# Mutating an antibody Fv against a response regulatory domain-containing protein from Rubrobacteraceae

Target sequence: MERMEADSKPRVLLANEPRSYRQAIASVLRSLRPELEVKEMEPGALDRELRRSVPQLVICSRATPAVRGTAPAWVELYTDHGPLSSVAIGKETSTVSEIDLADILLIVDRAMAR

Starting Fv, with each chain numbered sequentially: VH: QVQLQQSGPELVRPGASVKMSCKASGYTITSFRMHWVKQRPGQALEWIGMIKTASGSTTLNQKFRGKATLNVDKSSNTAYMQLSSLTSEDSAVYYCARHPLFLDYWGQGTTLTVSS VL: DIQMTQSPASLSASVGETVTITCRASENIYKLLTWYQQKQGKSPQLLVYNADLLLEGVPSRFSGSGSGTQFSLKINSLQPEDFGGYFCQHILSTPWTFGGGTKLEVK

Predicted starting complex, target first:
Amino acid sequence: MERMEADSKPRVLLANEPRSYRQAIASVLRSLRPELEVKEMEPGALDRELRRSVPQLVICSRATPAVRGTAPAWVELYTDHGPLSSVAIGKETSTVSEIDLADILLIVDRAMAR
Amino acid sequence: QVQLQQSGPELVRPGASVKMSCKASGYTITSFRMHWVKQRPGQALEWIGMIKTASGSTTLNQKFRGKATLNVDKSSNTAYMQLSSLTSEDSAVYYCARHPLFLDYWGQGTTLTVSS
Amino acid sequence: DIQMTQSPASLSASVGETVTITCRASENIYKLLTWYQQKQGKSPQLLVYNADLLLEGVPSRFSGSGSGTQFSLKINSLQPEDFGGYFCQHILSTPWTFGGGTKLEVK
Repeated sequence: MERMEADSKPRVLLANEPRSYRQAIASVLRSLRPELEVKEMEPGALDRELRRSVPQLVICSRATPAVRGTAPAWVELYTDHGPLSSVAIGKETSTVSEIDLADILLIVDRAMAR
Repeated sequence: QVQLQQSGPELVRPGASVKMSCKASGYTITSFRMHWVKQRPGQALEWIGMIKTASGSTTLNQKFRGKATLNVDKSSNTAYMQLSSLTSEDSAVYYCARHPLFLDYWGQGTTLTVSS
Repeated sequence: DIQMTQSPASLSASVGETVTITCRASENIYKLLTWYQQKQGKSPQLLVYNADLLLEGVPSRFSGSGSGTQFSLKINSLQPEDFGGYFCQHILSTPWTFGGGTKLEVK
């Protein structure tokens, strides 16, 4: 218990498109995982934010070289506008077909468990 | 622009089967899940089920197991629902709706009338 | 299954009035609630998702609120085009269920 009081909240950055999906994910995470710090931003601000502070997880529509090289976990939603979303947690990569909010929650839980 | 265009109205006899369609345009149907919803006049909407359009796997409301069958034809960008053993209780408007993170686009509905 | 109880079933109001429609869930659905408008003979149209997020293009006179089991849709300064049906839906778990609907009629 006391160890938790000394730590900052794990951060999740949301920079995916469209903005409505970003807001939906943020709302669900803030409600169901209040222990997380959730920050929404425009995709164009993502690389700059990574230089300032490294989050535990990035959710985006395009995983830039900065995301792939810096974030310990990331999700690329609907890679190449197709049905598959790409997931990387540590050295493991995987895909999720036709991702929904329940899938995203599971991915967040896995990323936070590291 | 994204559209879901559903097949036209159906008038059928009890005991028959019907197959209705939901054609997607403006996106590739296999990108997102598709849901089907029933609306009887003066009644609440009922969720029938969902199909993962890329894999073909389905989740049905238990009430509709044995009644509804969901399919997708990827080559025609079209989802289908078949209703079997029709009764007057199946007379309703049926909607398809796509599900990226929430139901964002709905078809215009297909009216089914089951009468003797 | 999660039951959605919507009230009132019907509501008469004049243009310019403010109205509120409510939904109660039989168990905690957090903020996983959507509101739809359905005009006579038309398909449902999404208004609000995640209880209080307004879909782009929906007039700002619409607002949603609530969490847990109690939810509201408020329409400020009713316009002629706002008359019609309204219903809520949860998306927490299958089966998804809908509220019974509210018919908003001109007085």

All structures and binding effects described here are predicted by computation rather than measured at the bench.

## Step 1: heavy Thr53→Ser and Pro100→Tyr

With heavy Thr53→Ser and Pro100→Tyr, predicted engagement with the target fades. Originally, Thr53 in CDR-H2 hydrogen-bonds to target Glu98 through both backbone and side chain. Pro100 in CDR-H3 rests against target Tyr21, its backbone bonding to target Tyr78. The variant has no reliable placement, so I cannot separate the two mutations. The starting design remains the running best.

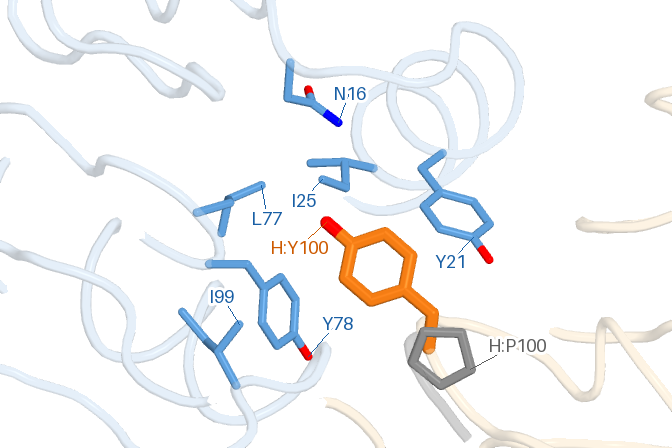
Heavy Pro100→Tyr near target Tyr21 and Tyr78, with the old side chain gray, the new one orange and target residues blue. In every panel, a dashed line is a polar contact in that particular model; the text counts only contacts that most of the models share.

## Step 2: heavy Ser31→Ala and Leu103→Ile

Heavy Ser31→Ala with Leu103→Ile is predicted to benefit binding, and this becomes the running best. Residue 31 in CDR-H1 only grazes the target loop around His81, before and after, while residue 103 makes no lasting contact. Heavy Phe102 does gain packing on target Ser20, so the branched isoleucine next door may adjust CDR-H3 indirectly.

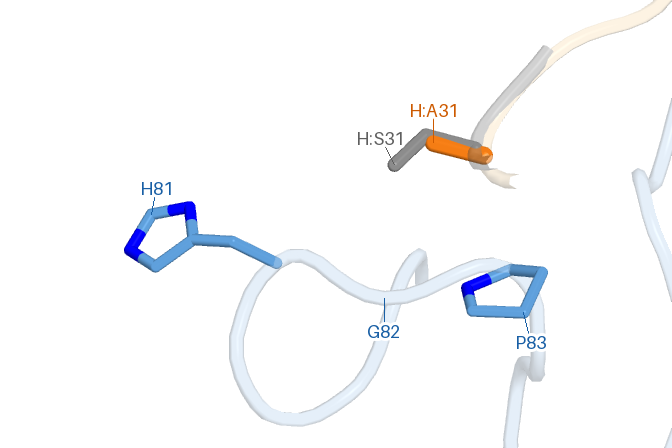
Heavy Ser31→Ala beside target His81, Gly82 and Pro83.

## Step 3: heavy Ala31→Ser, Pro100→Arg and Leu101→Tyr

Together, heavy Ala31→Ser, Pro100→Arg and Leu101→Tyr push predicted binding downward. Tyr101 takes over the leucine's contacts with target Tyr21, Ile25, Asp100 and Leu101, a largely hydrophobic patch. Ser31 bonds to the backbone of target His81, and heavy Asp104 to target Tyr21. Arg100 still packs on Tyr21 but loses the backbone bond to target Tyr78, which may outweigh those gains. The step 2 design stays.

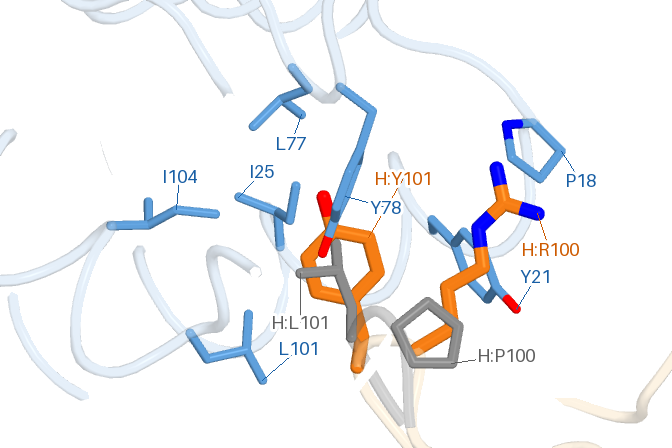
Heavy Leu101→Tyr and Pro100→Arg near target Tyr21, Ile25, Tyr78 and Leu101.

## Step 4: heavy Pro100→Arg and Leu101→Tyr

With heavy Pro100→Arg and Leu101→Tyr alone, the modelled complex seems much more loosely bound than the running best, and its geometry is uncertain. This variant differs from step 3 only in having alanine at heavy 31. I infer that the serine, perhaps through its bond to target His81, helps support these larger CDR-H3 residues.

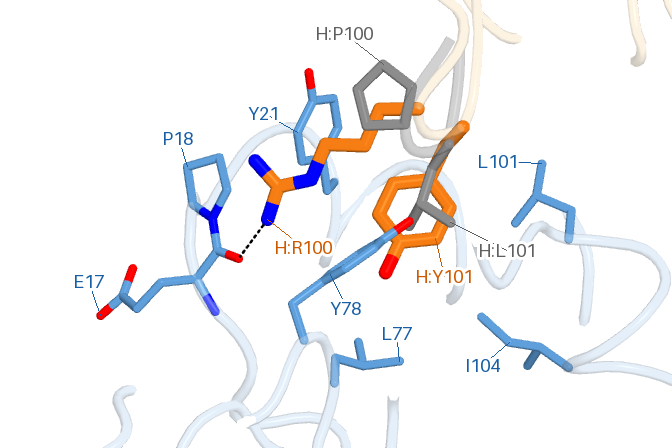
Heavy Leu101→Tyr and Pro100→Arg near target Pro18, Tyr21 and Tyr78.

## Step 5: heavy Leu101→Lys, light Tyr49→Ile and Asn50→Leu

Combining heavy Leu101→Lys with light Tyr49→Ile and Asn50→Leu sharply weakens predicted engagement, leaving no dependable pose. In the running best, framework Tyr49 bonds to target Gln23 and the Ser20 backbone, while Asn50 in CDR-L2 bonds to the target Ala24 backbone. Aliphatic side chains cannot supply those bonds to the helix, and lysine brings charge to a hydrophobic patch. Any of these could contribute.

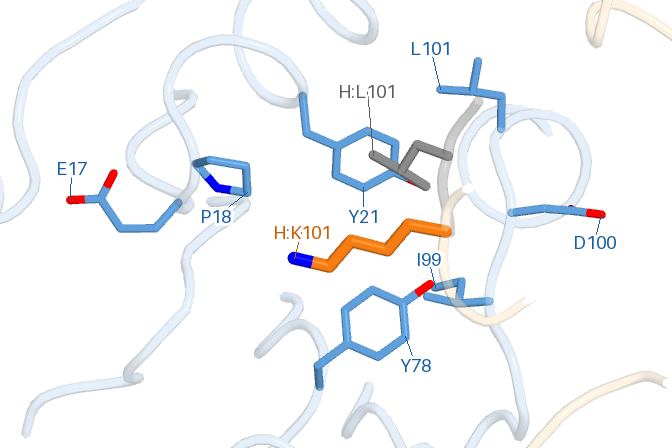
Heavy Leu101→Lys near target Tyr21, Asp100 and Leu101.

## Step 6: heavy Leu101→Lys and light Leu53→Val

Heavy Leu101→Lys with light Leu53→Val is predicted to be highly detrimental to binding, again without a trustworthy pose. Shortening Leu53 in CDR-L2 could cost its packing on target Gln23. Lysine is common to this step and the previous one, though, so I suspect the cost of burying its charge against target Ile25 and Leu101.

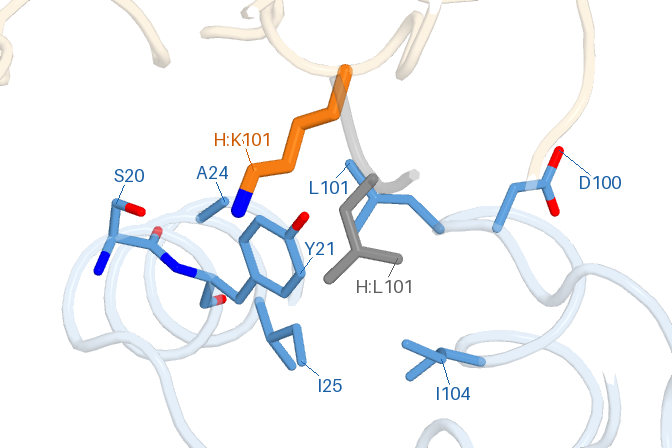
Heavy Leu101→Lys, overlaid on the earlier design's pose, near target Tyr21, Ile25 and Leu101.

## Step 7: heavy Phe32→Leu, Arg33→Leu and Ser55→Tyr

Heavy Phe32→Leu, Arg33→Leu and Ser55→Tyr drive predicted binding down. Arg33 in CDR-H1 forms salt bridges with target Asp100 and Asp103 and hydrogen-bonds to target Glu98, whereas leucine merely brushes this acidic stretch. Leu32 keeps the packing on target Tyr78, and Tyr55 reaches the strand residue Ser97 on the target. The lost charge pairing is a plausible cause, although the bonds from heavy Pro100 and light Asn50 also disappear.

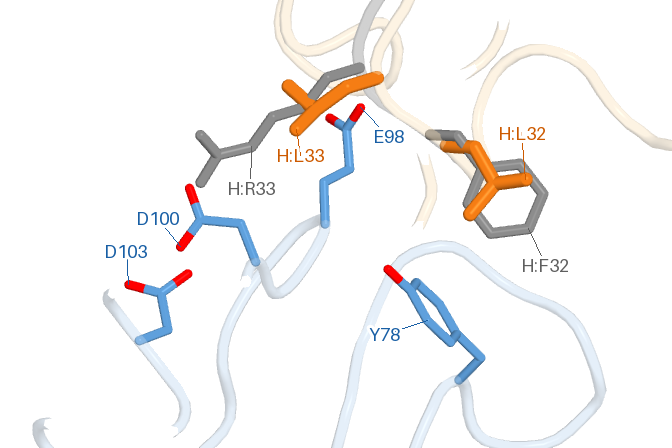
Heavy Arg33→Leu and Phe32→Leu near target Tyr78, Glu98, Asp100 and Asp103.

## Step 8: heavy Thr53→Val and Leu101→Thr

With heavy Thr53→Val and Leu101→Thr, the predicted complex looks far looser and cannot be placed with confidence. Valine keeps threonine's shape at 53 but lacks the hydroxyl that bonds to target Glu98. Threonine at 101 is shorter and more polar than leucine, and probably underfills the patch around target Ile25. The step 2 design remains the running best.

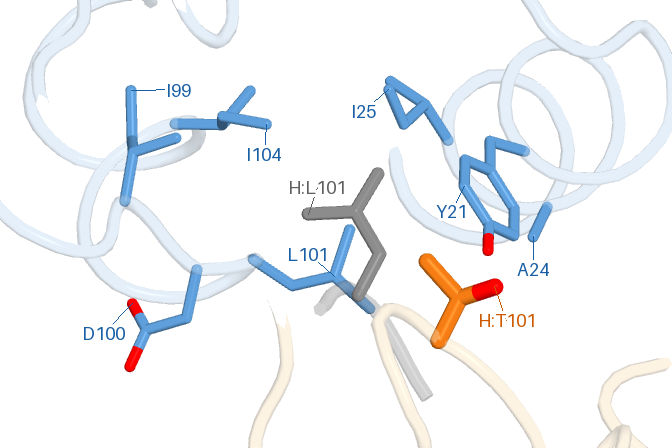
Heavy Leu101→Thr near target Tyr21, Ile25, Leu101 and Ile104.

## Step 9: heavy Phe32→Tyr and Asp104→Tyr

The heavy Phe32→Tyr, Asp104→Tyr variant's predicted engagement falls steeply, with no settled pose. In the running best, Phe32 packs on target Tyr78, and Asp104 in CDR-H3 lies just within reach of target Tyr21. An extra hydroxyl and an extra ring might crowd these target tyrosines, but the contacts cannot establish that.

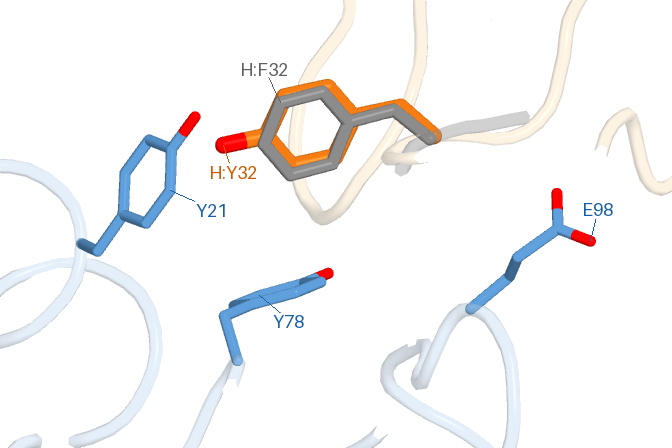
Heavy Phe32→Tyr near target Tyr21, Tyr78 and Glu98.

## Step 10: heavy Arg33→Tyr, Lys52→Arg and Ala54→Leu

Heavy Arg33→Tyr, Lys52→Arg and Ala54→Leu are predicted to harm binding severely, and the pose becomes unreliable. All three original residues meet target Glu98, with Ala54 also packing on target Pro83. Arginine at 52 preserves the charge, and leucine at 54 adds bulk. Tyrosine at 33 gives up the salt bridges, making it my main suspect.

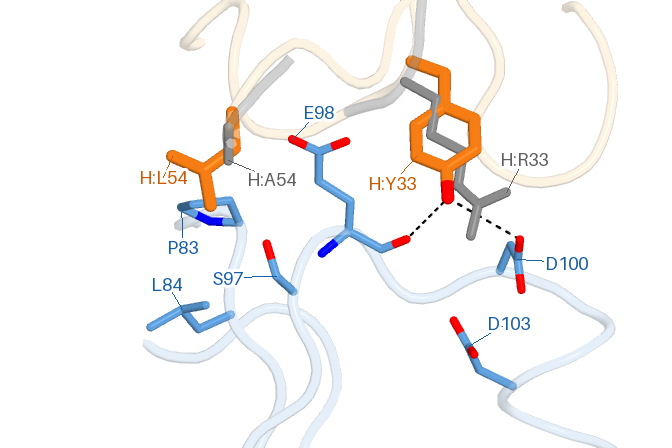
Heavy Arg33→Tyr and Ala54→Leu near target Pro83, Glu98, Asp100 and Asp103.

## Step 11: heavy Thr30→Asn and Phe102→His

Heavy Thr30→Asn and Phe102→His send predicted binding sharply downward, without a credible pose. Thr30 only skims target Pro83 and Glu98, whereas Phe102 lies against the target helix at Ser20, Tyr21 and Ala24. A smaller, more polar histidine would probably cover that surface poorly.

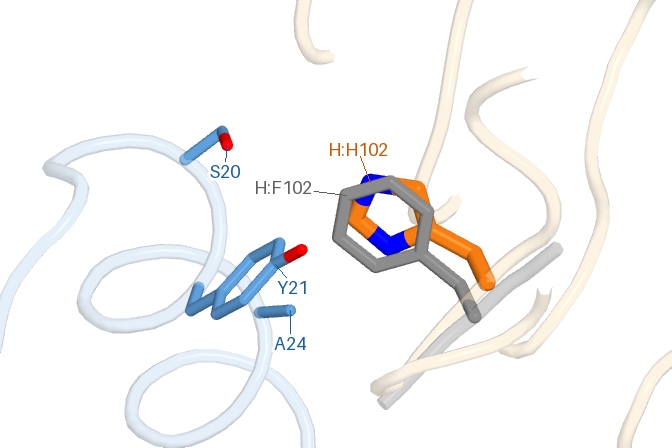
Heavy Phe102→His beside target Ser20, Tyr21 and Ala24.

## Step 12: heavy Ala54→Tyr and Pro100→Leu

With heavy Ala54→Tyr and Pro100→Leu, the modelled complex seems about as tightly bound. Tyr54 keeps alanine's contacts and extends to target Leu84, and the heavy Ser55 backbone bonds to target Glu98. Leu100 packs on target Tyr21 and Tyr78 but loses the backbone bond to Tyr78, from which heavy Phe32 also withdraws. Gains and losses may cancel, and the running best is unchanged.

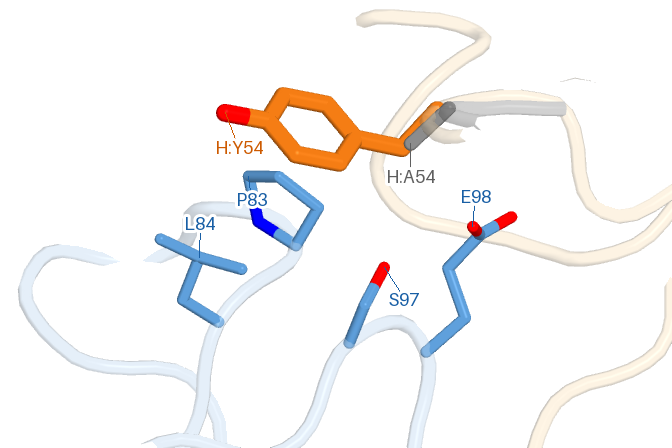
Heavy Ala54→Tyr beside target Pro83, Leu84, Ser97 and Glu98.

## Step 13: heavy Arg33→Trp and light Tyr30→Leu

With heavy Arg33→Trp and light Tyr30→Leu, predicted engagement drops markedly and no convincing pose emerges. Tryptophan cannot pair with the target's aspartates as arginine does, and leucine in CDR-L1 replaces a ring that packs on target Leu32. Every neutral replacement of Arg33 has accompanied a loss, though always alongside other mutations.

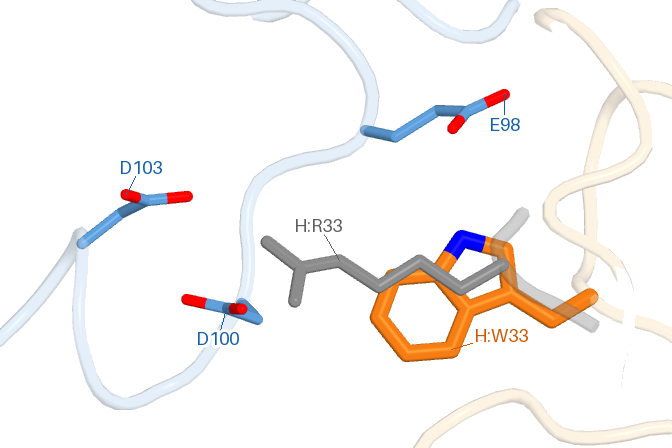
Heavy Arg33→Trp near target Glu98, Asp100 and Asp103.

## Step 14: heavy Thr30→Asn and Ala54→Tyr

Heavy Thr30→Asn with Ala54→Tyr is predicted to benefit binding greatly, giving a new running best. Asn30 stays peripheral, while Tyr54 again adds target Leu84 to its packing on Pro83 and Glu98. Heavy Arg33 gains packing on Glu98, although heavy Thr53 loses its side-chain bond there. The broader coverage by tyrosine may help, but neither mutation is tested alone. Asn30 is tolerated here, which points toward His102 as the problem in step 11.

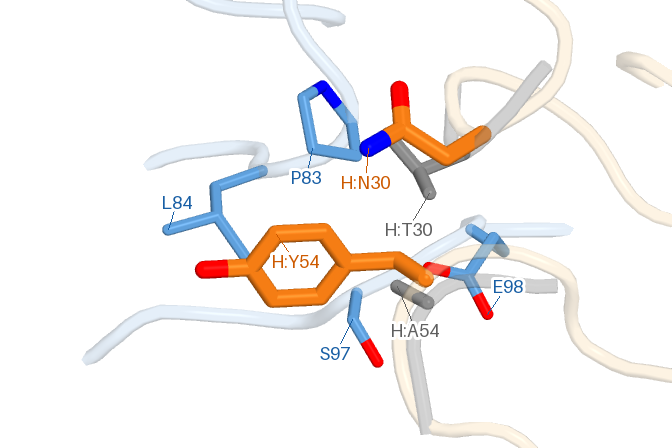
Heavy Ala54→Tyr and Thr30→Asn near target Pro83, Leu84 and Glu98.

## Step 15: heavy Phe32→Leu, Leu101→Phe and Asp104→Asn

Heavy Phe32→Leu, Leu101→Phe and Asp104→Asn pull predicted binding far below the running best. Phe101 retains most of leucine's contacts, losing target Ile99. Leu32 shifts from target Tyr78 to Pro83, and Asn104 has no lasting contact. The bonds from heavy Pro100 to target Tyr78 and from light Tyr49 to target Ser20 also vanish, suggesting a disturbance across the interface.

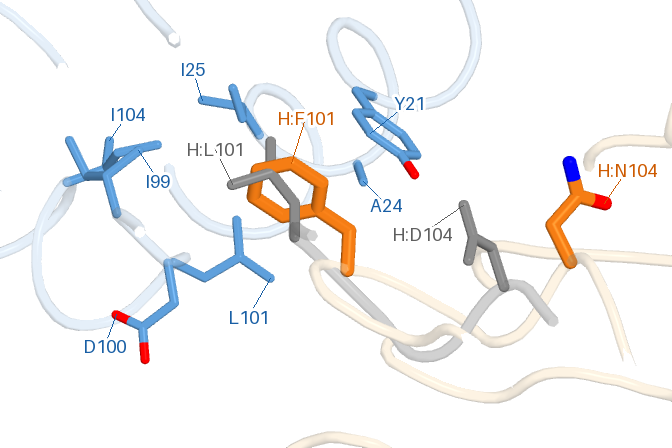
Heavy Leu101→Phe and Asp104→Asn near target Tyr21, Ile25, Leu101 and Ile104.

## Step 16: heavy Ala31→Ser, Pro100→Arg and Leu101→Tyr

With heavy Ala31→Ser, Pro100→Arg and Leu101→Tyr, the modelled complex seems more tightly bound and becomes the running best. These are the mutations of step 3, now alongside Asn30 and Tyr54, so background evidently matters. Arg100 gives up the backbone bond but this time packs on target Tyr78 as well as Tyr21, and Tyr101 covers the hydrophobic patch out to target Ile104.

Heavy Phe32 moves from Tyr78 to Tyr21, heavy Asp104 bonds to Tyr21, and heavy Ser55 bonds to target Glu98. These additions may outweigh the loss of heavy Arg33's salt bridge with target Asp103.

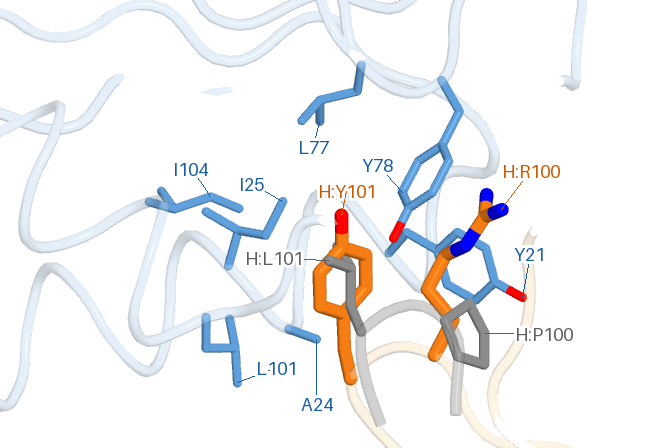
Heavy Leu101→Tyr and Pro100→Arg near target Tyr21, Ile25, Tyr78 and Ile104.

## Step 17: heavy Asn30→Thr, Tyr54→Ala and His99→Ser

With heavy Asn30→Thr, Tyr54→Ala and His99→Ser, predicted engagement intensifies, and the mutations are kept. Thr30 remains marginal, and Ala54 holds the same contacts with target Pro83 and Glu98 as the tyrosine. Heavy Ser31 bonds to the target His81 backbone and light Asn50 gains packing on target Ala24, while heavy Arg33 and Tyr101 lose packing on target Asp100.

This sequence differs from the weaker step 3 variant only by His99→Ser, which singles out serine as helpful in that background. Neither residue at 99 makes steady target contact, so I infer an indirect effect, perhaps more room for CDR-H3 to settle.

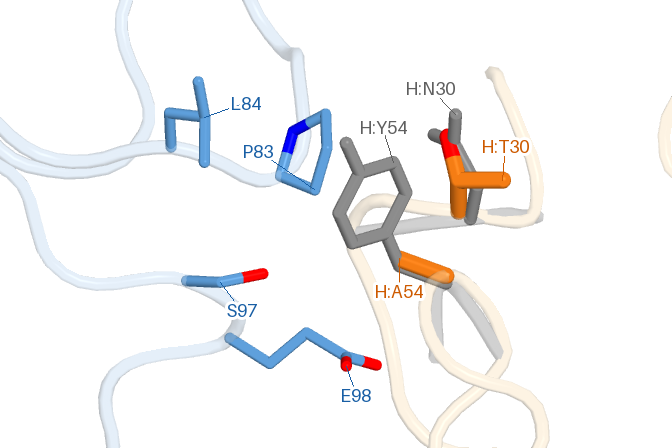
Heavy Tyr54→Ala and Asn30→Thr near target Pro83, Leu84 and Glu98.

## The resulting design

The step 17 design is the overall best, with a confidently modelled interface and far stronger predicted binding than the start. Its net mutations are heavy His99→Ser, Pro100→Arg, Leu101→Tyr and Leu103→Ile.

Final sequence: VH: QVQLQQSGPELVRPGASVKMSCKASGYTITSFRMHWVKQRPGQALEWIGMIKTASGSTTLNQKFRGKATLNVDKSSNTAYMQLSSLTSEDSAVYYCARSRYFIDYWGQGTTLTVSS VL: DIQMTQSPASLSASVGETVTITCRASENIYKLLTWYQQKQGKSPQLLVYNADLLLEGVPSRFSGSGSGTQFSLKINSLQPEDFGGYFCQHILSTPWTFGGGTKLEVK

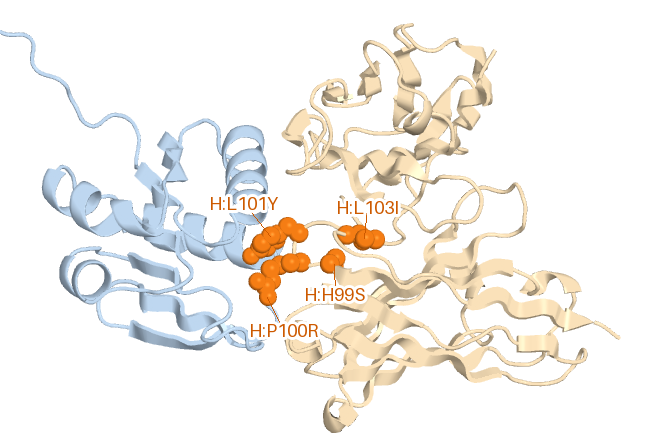
The whole final complex, with the target pale blue, the binder pale orange and side chains that differ from the start as orange spheres.

## What this target wants

The predictions favor a CDR-H3 that surrounds target Tyr21. Heavy 101 suits leucine or, with the right neighbors, tyrosine against target Ile25, Leu101 and Ile104. Heavy 102 suits phenylalanine against the helix, and heavy Phe32 and Asp104 add packing and a hydrogen bond to Tyr21. Arginine at heavy 100 spans target Tyr21 and Tyr78, in the best design supported by Ser31 and Ser99.

At the target's acidic loop, they favor a positive charge at heavy 33 for Asp100, with heavy Thr53, residue 54 and Ser55 hydrogen-bonding to Glu98. Either alanine or tyrosine can serve at 54. Along the helix, they favor keeping the hydrogen-bonding side chains of light Tyr49 and Asn50, flanked by light Tyr30 and Leu53.

The changes to avoid, judging from combined mutations, are lysine or threonine at heavy 101, histidine at 102, neutral residues at 33, and replacements of heavy Phe32, Thr53 or Asp104. Larger CDR-H3 side chains are best assessed together with their neighbors, including those that make no steady contact with the target.